Q: What chemical problem does this site on the HTH arsR-type domain-containing protein from a Candidatus Bathyarchaeota archaeon pose for a 93-residue minibinder?

The target is: MNEDLLIKALASPGRLKILRLLFQEKELNISQVGKKVKLPYKSVNQHLKILKKVGFVEEEKIGRIRIFRVKEENKKCEILRKLFET

The starting binder is: MELKVEYKGNKLKLTLGNELTVIRKLIPTKDGKYKNKITVKKNGKEYEVDSSEPFPPEDARLQGLFFFVIFMMFSDVDIDNVDDFLKEFKKFQ

Backbone model:
């Protein structure tokens, strides 16, 4: 794992809010994410692409609906879950 | 392996033994917002990153937790030990 890439992925305040939100919810579509974090679609889409790339988030497409959830098989997500629960 | 916590002014420094040091500087910007500047030193390697955008004061708790997330990720800390580290973090909120 490239630690530099991982640090930069988590350095965005807006991106960190989205990650925390996905730990709080089971799964959300991209419209729900944007509404809850109060960010425009373009920003949310860019943040989610980065979170997918580094392995924290996965996307499922059902027709035109894009659903996002935490990638539970990533062991770092267990640590993140614990930290976000406090 | 020993956790040392040191803070002075706008700077928070966490050290784990001789292998890992993580430093956060909280830098005020215009409009009453802040940025993190984070340096990670591990085994002779150094990583630096700033927050990509400023954050308001109400996000400070989450942004402080991000600092601990970075520390925990580089330390390979067992999930069972996370509570001890978070206990130290709460002292500095």
């Amino acid at each position: 794992m490239n630690e530099d890439l991982l640090i930069k992925a988590l350095a965005s305040p807006g991106r960190l809010k989205i990650l925390r939100l996905l730990f709080q919810e089971k799964e959300l579509n991209i419209s729900q994410v944007g509404k809850k974090v109060k960010l425009p679609y373009k920003s949310v889409n860019q943040h989610l692409k980065i979170l997918k790339k580094v392995g924290f988030v996965e996307e499922e497409k059902i027709g035109r609906i894009r659903i996002f959830r935490v990638k539970e098989e990533n062991k770092k997500c267990e640590i993140l879950r614990k930290l976000f629960e406090t | 392996m020993e956790l040392k916590v040191e803070y002075k002014g706008n700077k928070l420094k966490l050290t784990l033994g001789n292998e890992l040091t993580v430093i956060r500087k909280l830098i005020p910007t215009k409009d009453g917002k802040y940025k993190n500047k984070i340096t990670v030193k591990k085994n002779g390697k150094e990583y630096e990153v700033d927050s990509s955008e400023p954050f308001p004061p109400e996000d400070a708790r989450l942004q402080g937790l991000f600092f601990f997330v970075i520390f925990m990720m580089f330390s390979d800390v067992d999930i069972d030990n996370v509570d001890d580290f978070l206990k130290e973090f709460k002292k500095f909120q």

A: The binder has to cover a largely helical, nonpolar surface while accommodating the charges around it. Target I7, L10, P13, L16, L80 and L83 offer hydrocarbon to bury, target K17 and K82 offer salt bridges, and the target loop at A11 and S12 offers hydrogen bonds. All the structures and binding effects discussed here are computed, not measured.

Q: Call the best design so far the reference. How does the mutant A60L/F66M/F89A compare with the start?

A: It is predicted to strengthen binding and becomes the reference. In the binder's first helix, M66 still meets target L10 and L16 but gives up the ring's contact with A11. Binder position 60 has no lasting target contact before or after, and A89 only grazes target L83. Binder M72 and S75 also gain backbone hydrogen bonds to target K76. The swaps come together, so none can be credited alone.

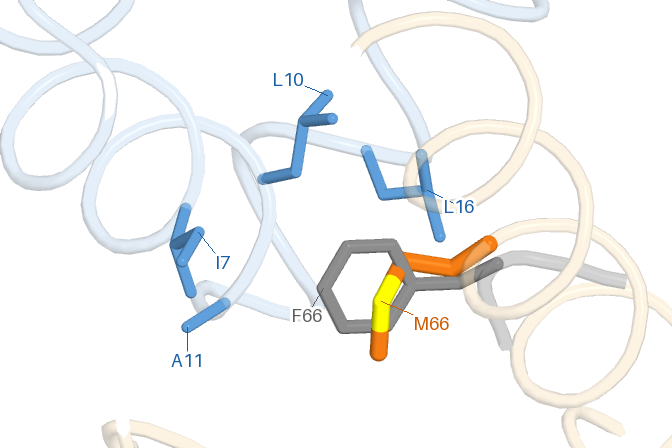
F66M is shown near target I7, L10, A11 and L16, with the old side chain gray, the new one orange and target residues blue. Each close-up shows one of several predicted models, with close polar atoms joined by dashes; only those that persist from model to model count as bonds in the text.

Q: What about F85M, in the second helix?

A: Predicted binding is essentially unchanged, and the reference stays. The phenylalanine rests against target L83, whereas methionine finds no steady partner, suggesting that this contact contributes little.

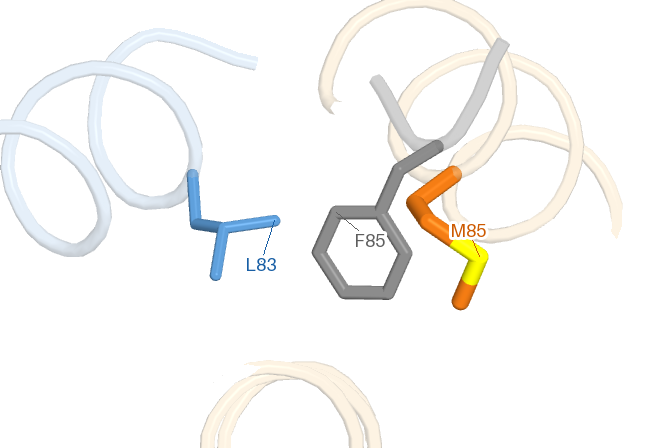
F85M is shown beside target L83.

Q: And V40L, in the fourth strand?

A: This swap is predicted to leave binding about the same and is not kept. Both side chains touch target I7, so the extra carbon appears to fit without reaching anything new.

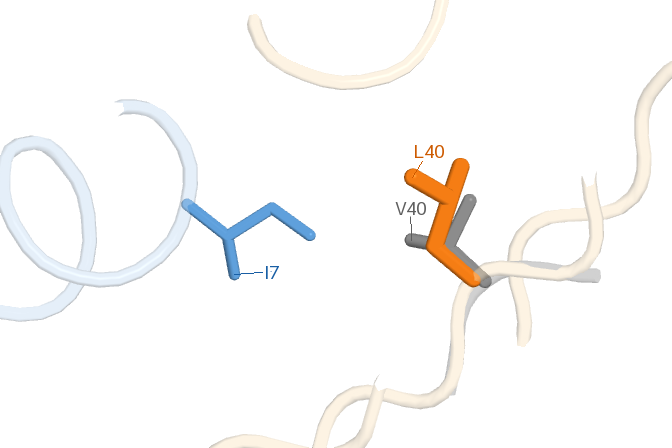
V40L is shown beside target I7.

Q: What happens with E53F/M72W/M73Y?

A: The mutant is predicted to weaken binding greatly. In the reference, binder loop residue E53 lies against target P13, binder M72 meets target I79, and binder M73 nestles among target L6, F56, K76 and L80. Rigid rings may not fit where flexible methionines do, but the mutant cannot be placed reliably on the target, so the cause is uncertain.

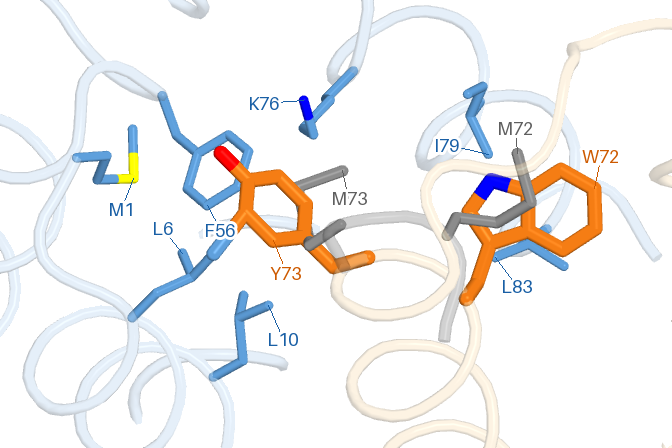
M73Y and M72W are shown with target residues including L6, F56, K76 and I79.

Q: How does Y47N/V49W/E53I fare?

A: These swaps are predicted to weaken binding, and the reference stands. On the binder's fifth strand, Y47 hydrogen-bonds to target E3 and joins V49 in covering target I7, while binder E53 touches target P13. Asparagine could leave I7 exposed and tryptophan could crowd it, but there is no trustworthy bound structure to show this or to single out a swap.

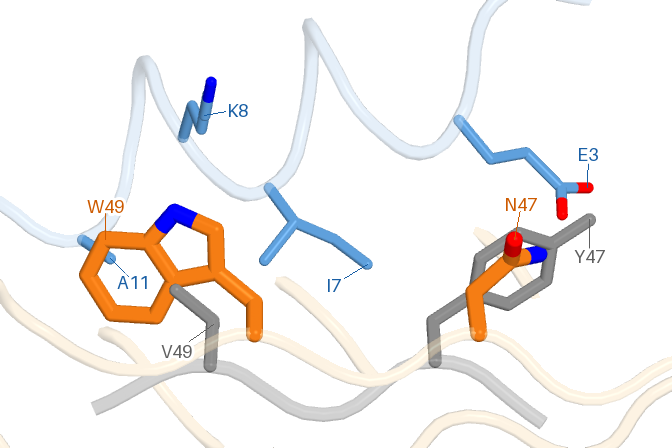
V49W and Y47N are shown with target E3, I7, K8 and A11.

Q: What does P54S do in the binder's loop?

A: Little change in binding is predicted, so proline stays. Either residue only brushes target P13. Nearby hydrogen bonds rearrange and may offset each other: binder S52 loses its backbone bond to target A11, while binder S51 and E53 gain bonds to target A11 and S12, respectively.

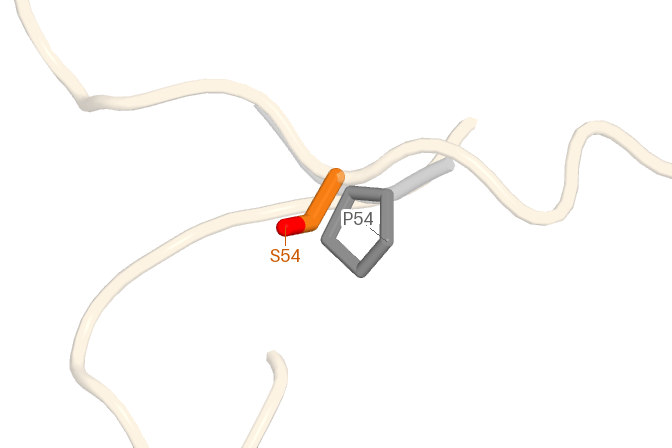
P54S is shown with no target residue near enough to draw.

Q: And M66G, which removes a side chain from the first helix?

A: That is predicted to strengthen binding, giving a new reference. Methionine presses against target L10 and L16, whereas glycine hardly reaches them. Losing contact does not explain a gain, and glycine usually costs helix stability. One possibility is that space is tight here, so the helix sits more comfortably without a side chain.

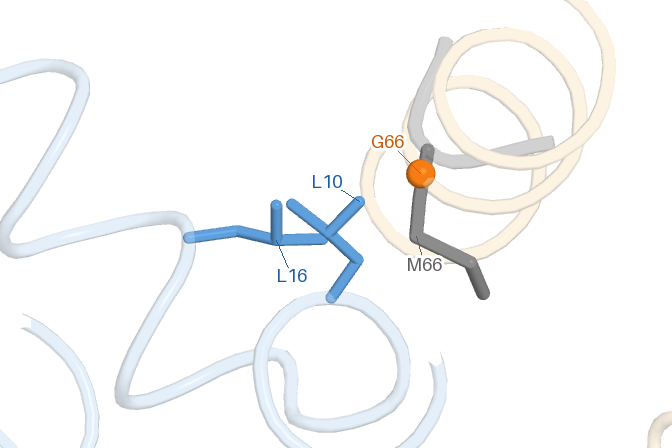
M66G is shown opposite target L10 and L16.

Q: What comes of Y47V/F55L/V69P?

A: Binding is predicted to weaken sharply, and the mutant is dropped. In the reference, binder Y47 covers target E3 and I7, binder F55 meets target P13, and binder V69 sits among target L10, L80 and L83. No dependable arrangement emerges after the swaps. Proline could distort the first helix because it lacks a backbone amide hydrogen, but its effect is not isolated.

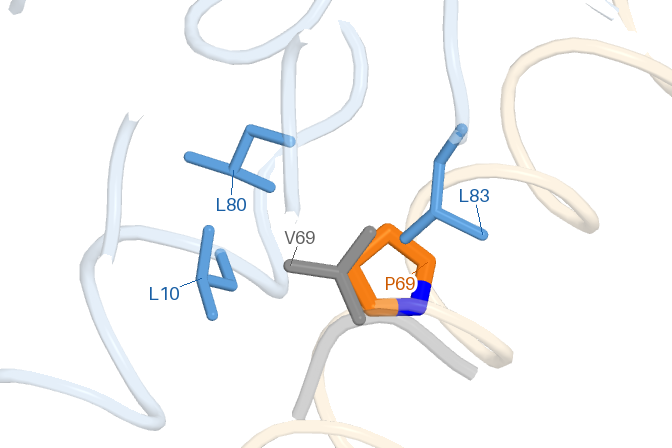
V69P is shown with target L10, L80 and L83.

Q: How about Q63M, in the first helix?

A: Methionine here is predicted to strengthen binding, and this mutant becomes the reference. Glutamine touches only target P13, while methionine extends across A11, S12, P13 and L16. Binder S52 and E53 also gain hydrogen bonds to target S12, and binder S51 meets target A11. A flexible nonpolar chain probably suits this patch and helps the two loops settle together.

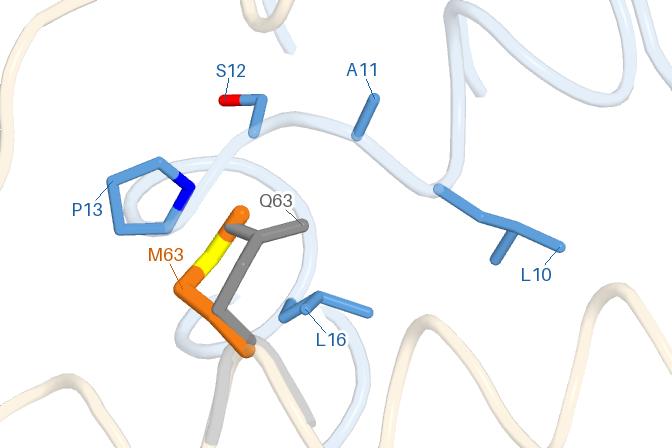
Q63M is shown with target L10, A11, S12, P13 and L16.

Q: What is the result of Y47H/M63Y/I70Y?

A: Together they are predicted to weaken binding severely, so none is kept. They alter the binder's cover of target E3 and I7 (from Y47), the patch around P13 (from M63), and I7 and L10 (from I70). The tyrosines may be too bulky for this helix face, although the mutant's placement is too uncertain to tell.

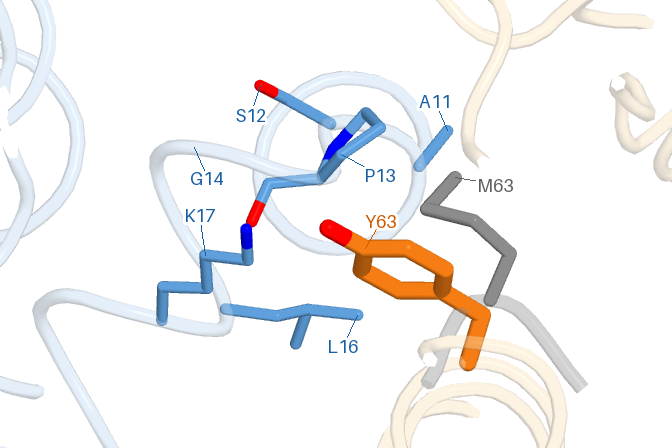
M63Y is shown with target A11, S12, P13, G14, L16 and K17.

Q: What does G66Q do?

A: It is predicted to weaken binding, so glycine remains. Where glycine makes only glancing contact, glutamine hydrogen-bonds to the backbone of target L10 and leans on L16. Some contacts appear elsewhere, but binder I38, V49 and S51 lose theirs with target I7, K8 and A11, respectively. With methionine also trailing glycine, a long side chain here seems to compromise the overall fit.

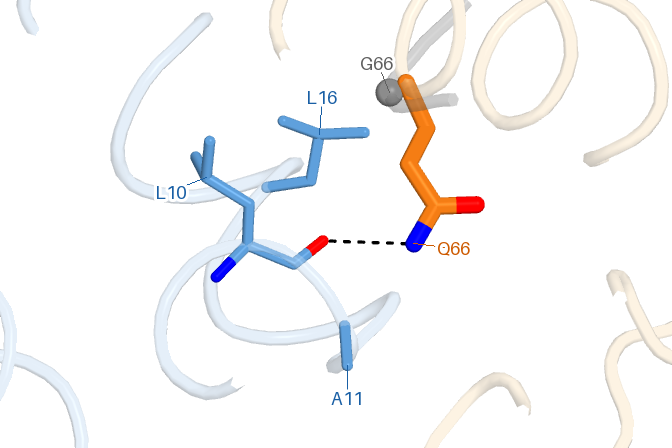
G66Q is shown with target L10, A11 and L16.

Q: And F55L on its own?

A: This single swap is predicted to weaken binding greatly and is discarded. Leucine still touches target P13, but binder S52 loses its hydrogen bonds to target A11 and S12, and binder S51 parts from A11. New contacts from binder D59 and I79 evidently do not compensate. Aromatic rings stack well on proline, so F55 may hold the binder's loop in position. The swap could also account for much of the loss with Y47V/F55L/V69P.

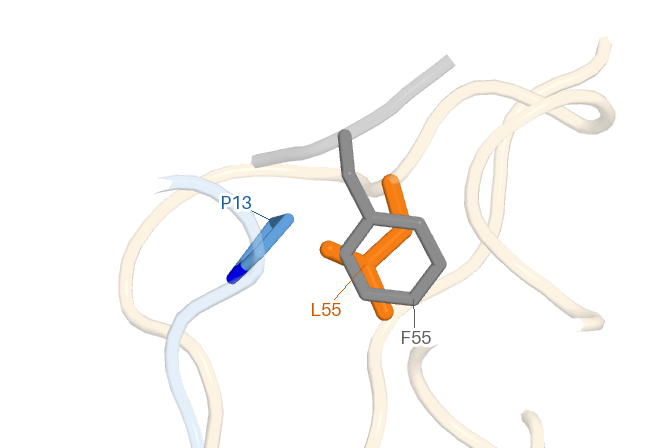
F55L is shown beside target P13.

Q: In the second helix, what about L86Y?

A: Binding is predicted to stay about level, leaving the reference in place. Leucine contacts target L83 and T86, and tyrosine contacts K82 and L83, while binder V82 loses touch with target K82. It looks like an even trade.

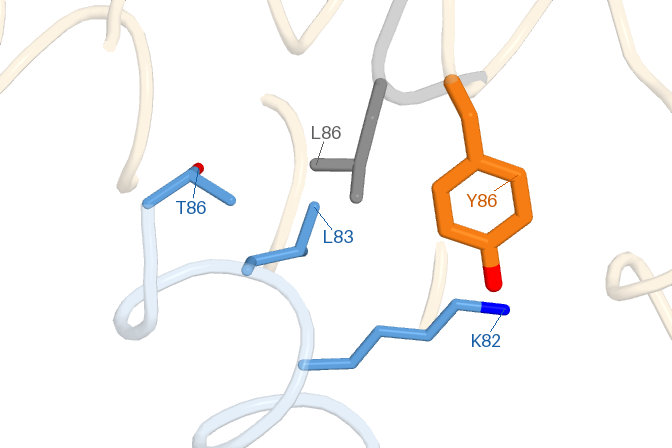
L86Y is shown with target K82, L83 and T86.

Q: And L86M?

A: No real difference in binding is predicted, and it is not adopted. Methionine keeps the contact with target L83 but not T86, so it seems to do much the same nonpolar job as leucine.

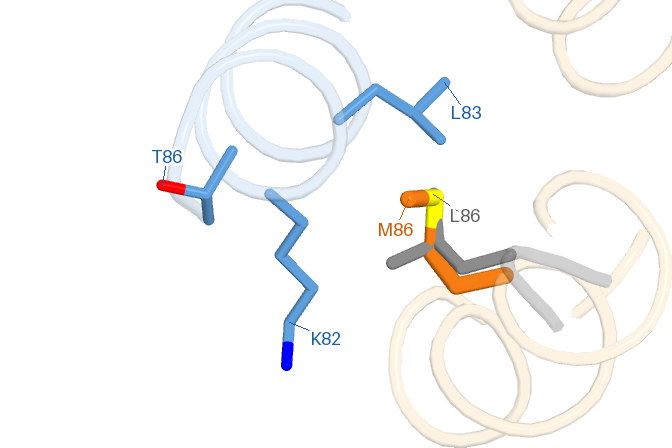
L86M is shown with target K82, L83 and T86.

Q: How does V69Y fare, back in the first helix?

A: Tyrosine is predicted to weaken binding, so valine stays. The ring keeps valine's contacts with target L10, L80 and L83, reaches target F56, K76 and I79, and hydrogen-bonds to the K76 backbone. However, binder I38, S51 and M73 lose contact with target I7, A11 and L80, respectively. The larger residue may gain locally by displacing other parts of the interface.

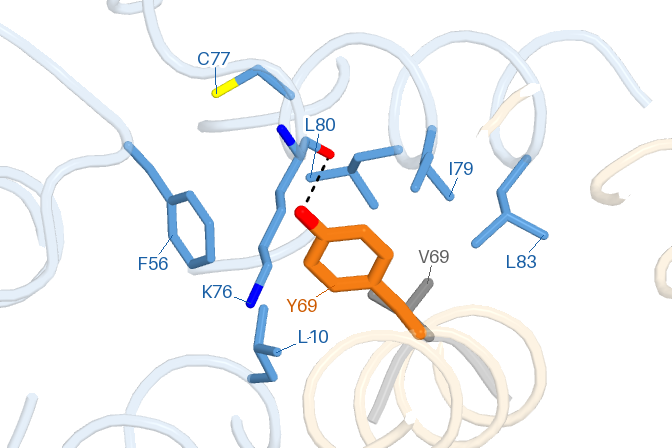
V69Y is shown with target residues including L10, F56, K76, L80 and L83.

Q: What about L86K?

A: This swap is predicted to strengthen binding and is carried into the reference. Lysine gives up leucine's contact with target T86, keeps that with L83, and hydrogen-bonds to the backbone of target K82 and E85. Its amino group probably satisfies exposed carbonyls at the end of that target helix, forming bonds that leucine, tyrosine and methionine do not make here.

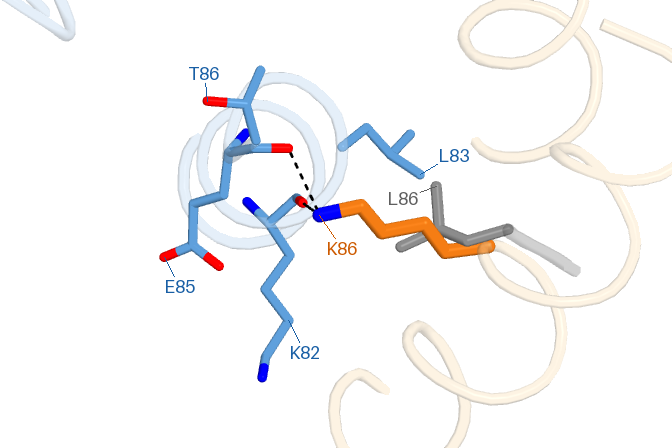
L86K is shown with target K82, L83, E85 and T86.

Q: Which design is best overall?

A: The one carrying A60L/Q63M/F66G/L86K/F89A, a combination predicted to strengthen binding greatly over the start.

Its sequence is: MELKVEYKGNKLKLTLGNELTVIRKLIPTKDGKYKNKITVKKNGKEYEVDSSEPFPPEDLRLMGLGFFVIFMMFSDVDIDNVDDFKKEAKKFQ

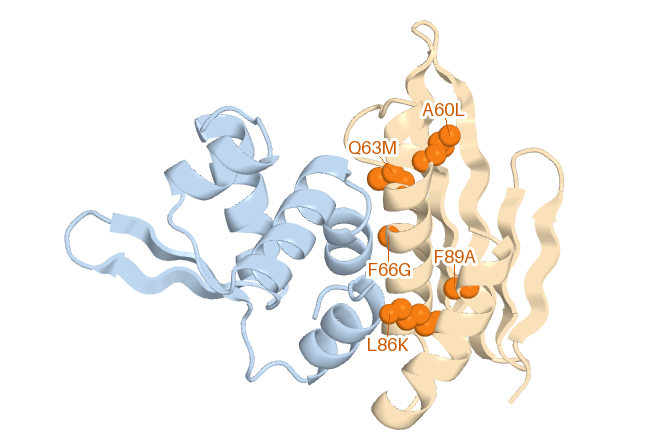
The final complex is shown with the target pale blue, the binder pale orange and side chains that differ from the start as orange spheres.

Q: So what does this target want from a binder?

A: The predictions favor a closely fitting nonpolar face on the binder's first helix: flexible M63 over target P13, glycine at 66, compact V69 against target L10, L80 and L83, and M73 reaching target L6 and F56. Binder Y47, V49, I70 and F74 cover target I7. In the binder's loop, they favor aromatic F55 on target P13, with S52 and E53 hydrogen-bonding to the target loop. Charged residues serve at the edges, where binder D59 and D83 pair with target K17 and K82, and binder K86 bonds to target backbone.

They disfavor leucine at binder position 55, long side chains at 66 and tyrosine at 69. Proline or additional rings in the first helix also look risky, though that evidence comes only from combined swaps. Added local contacts appear to help only when the rest of the interface keeps its fit.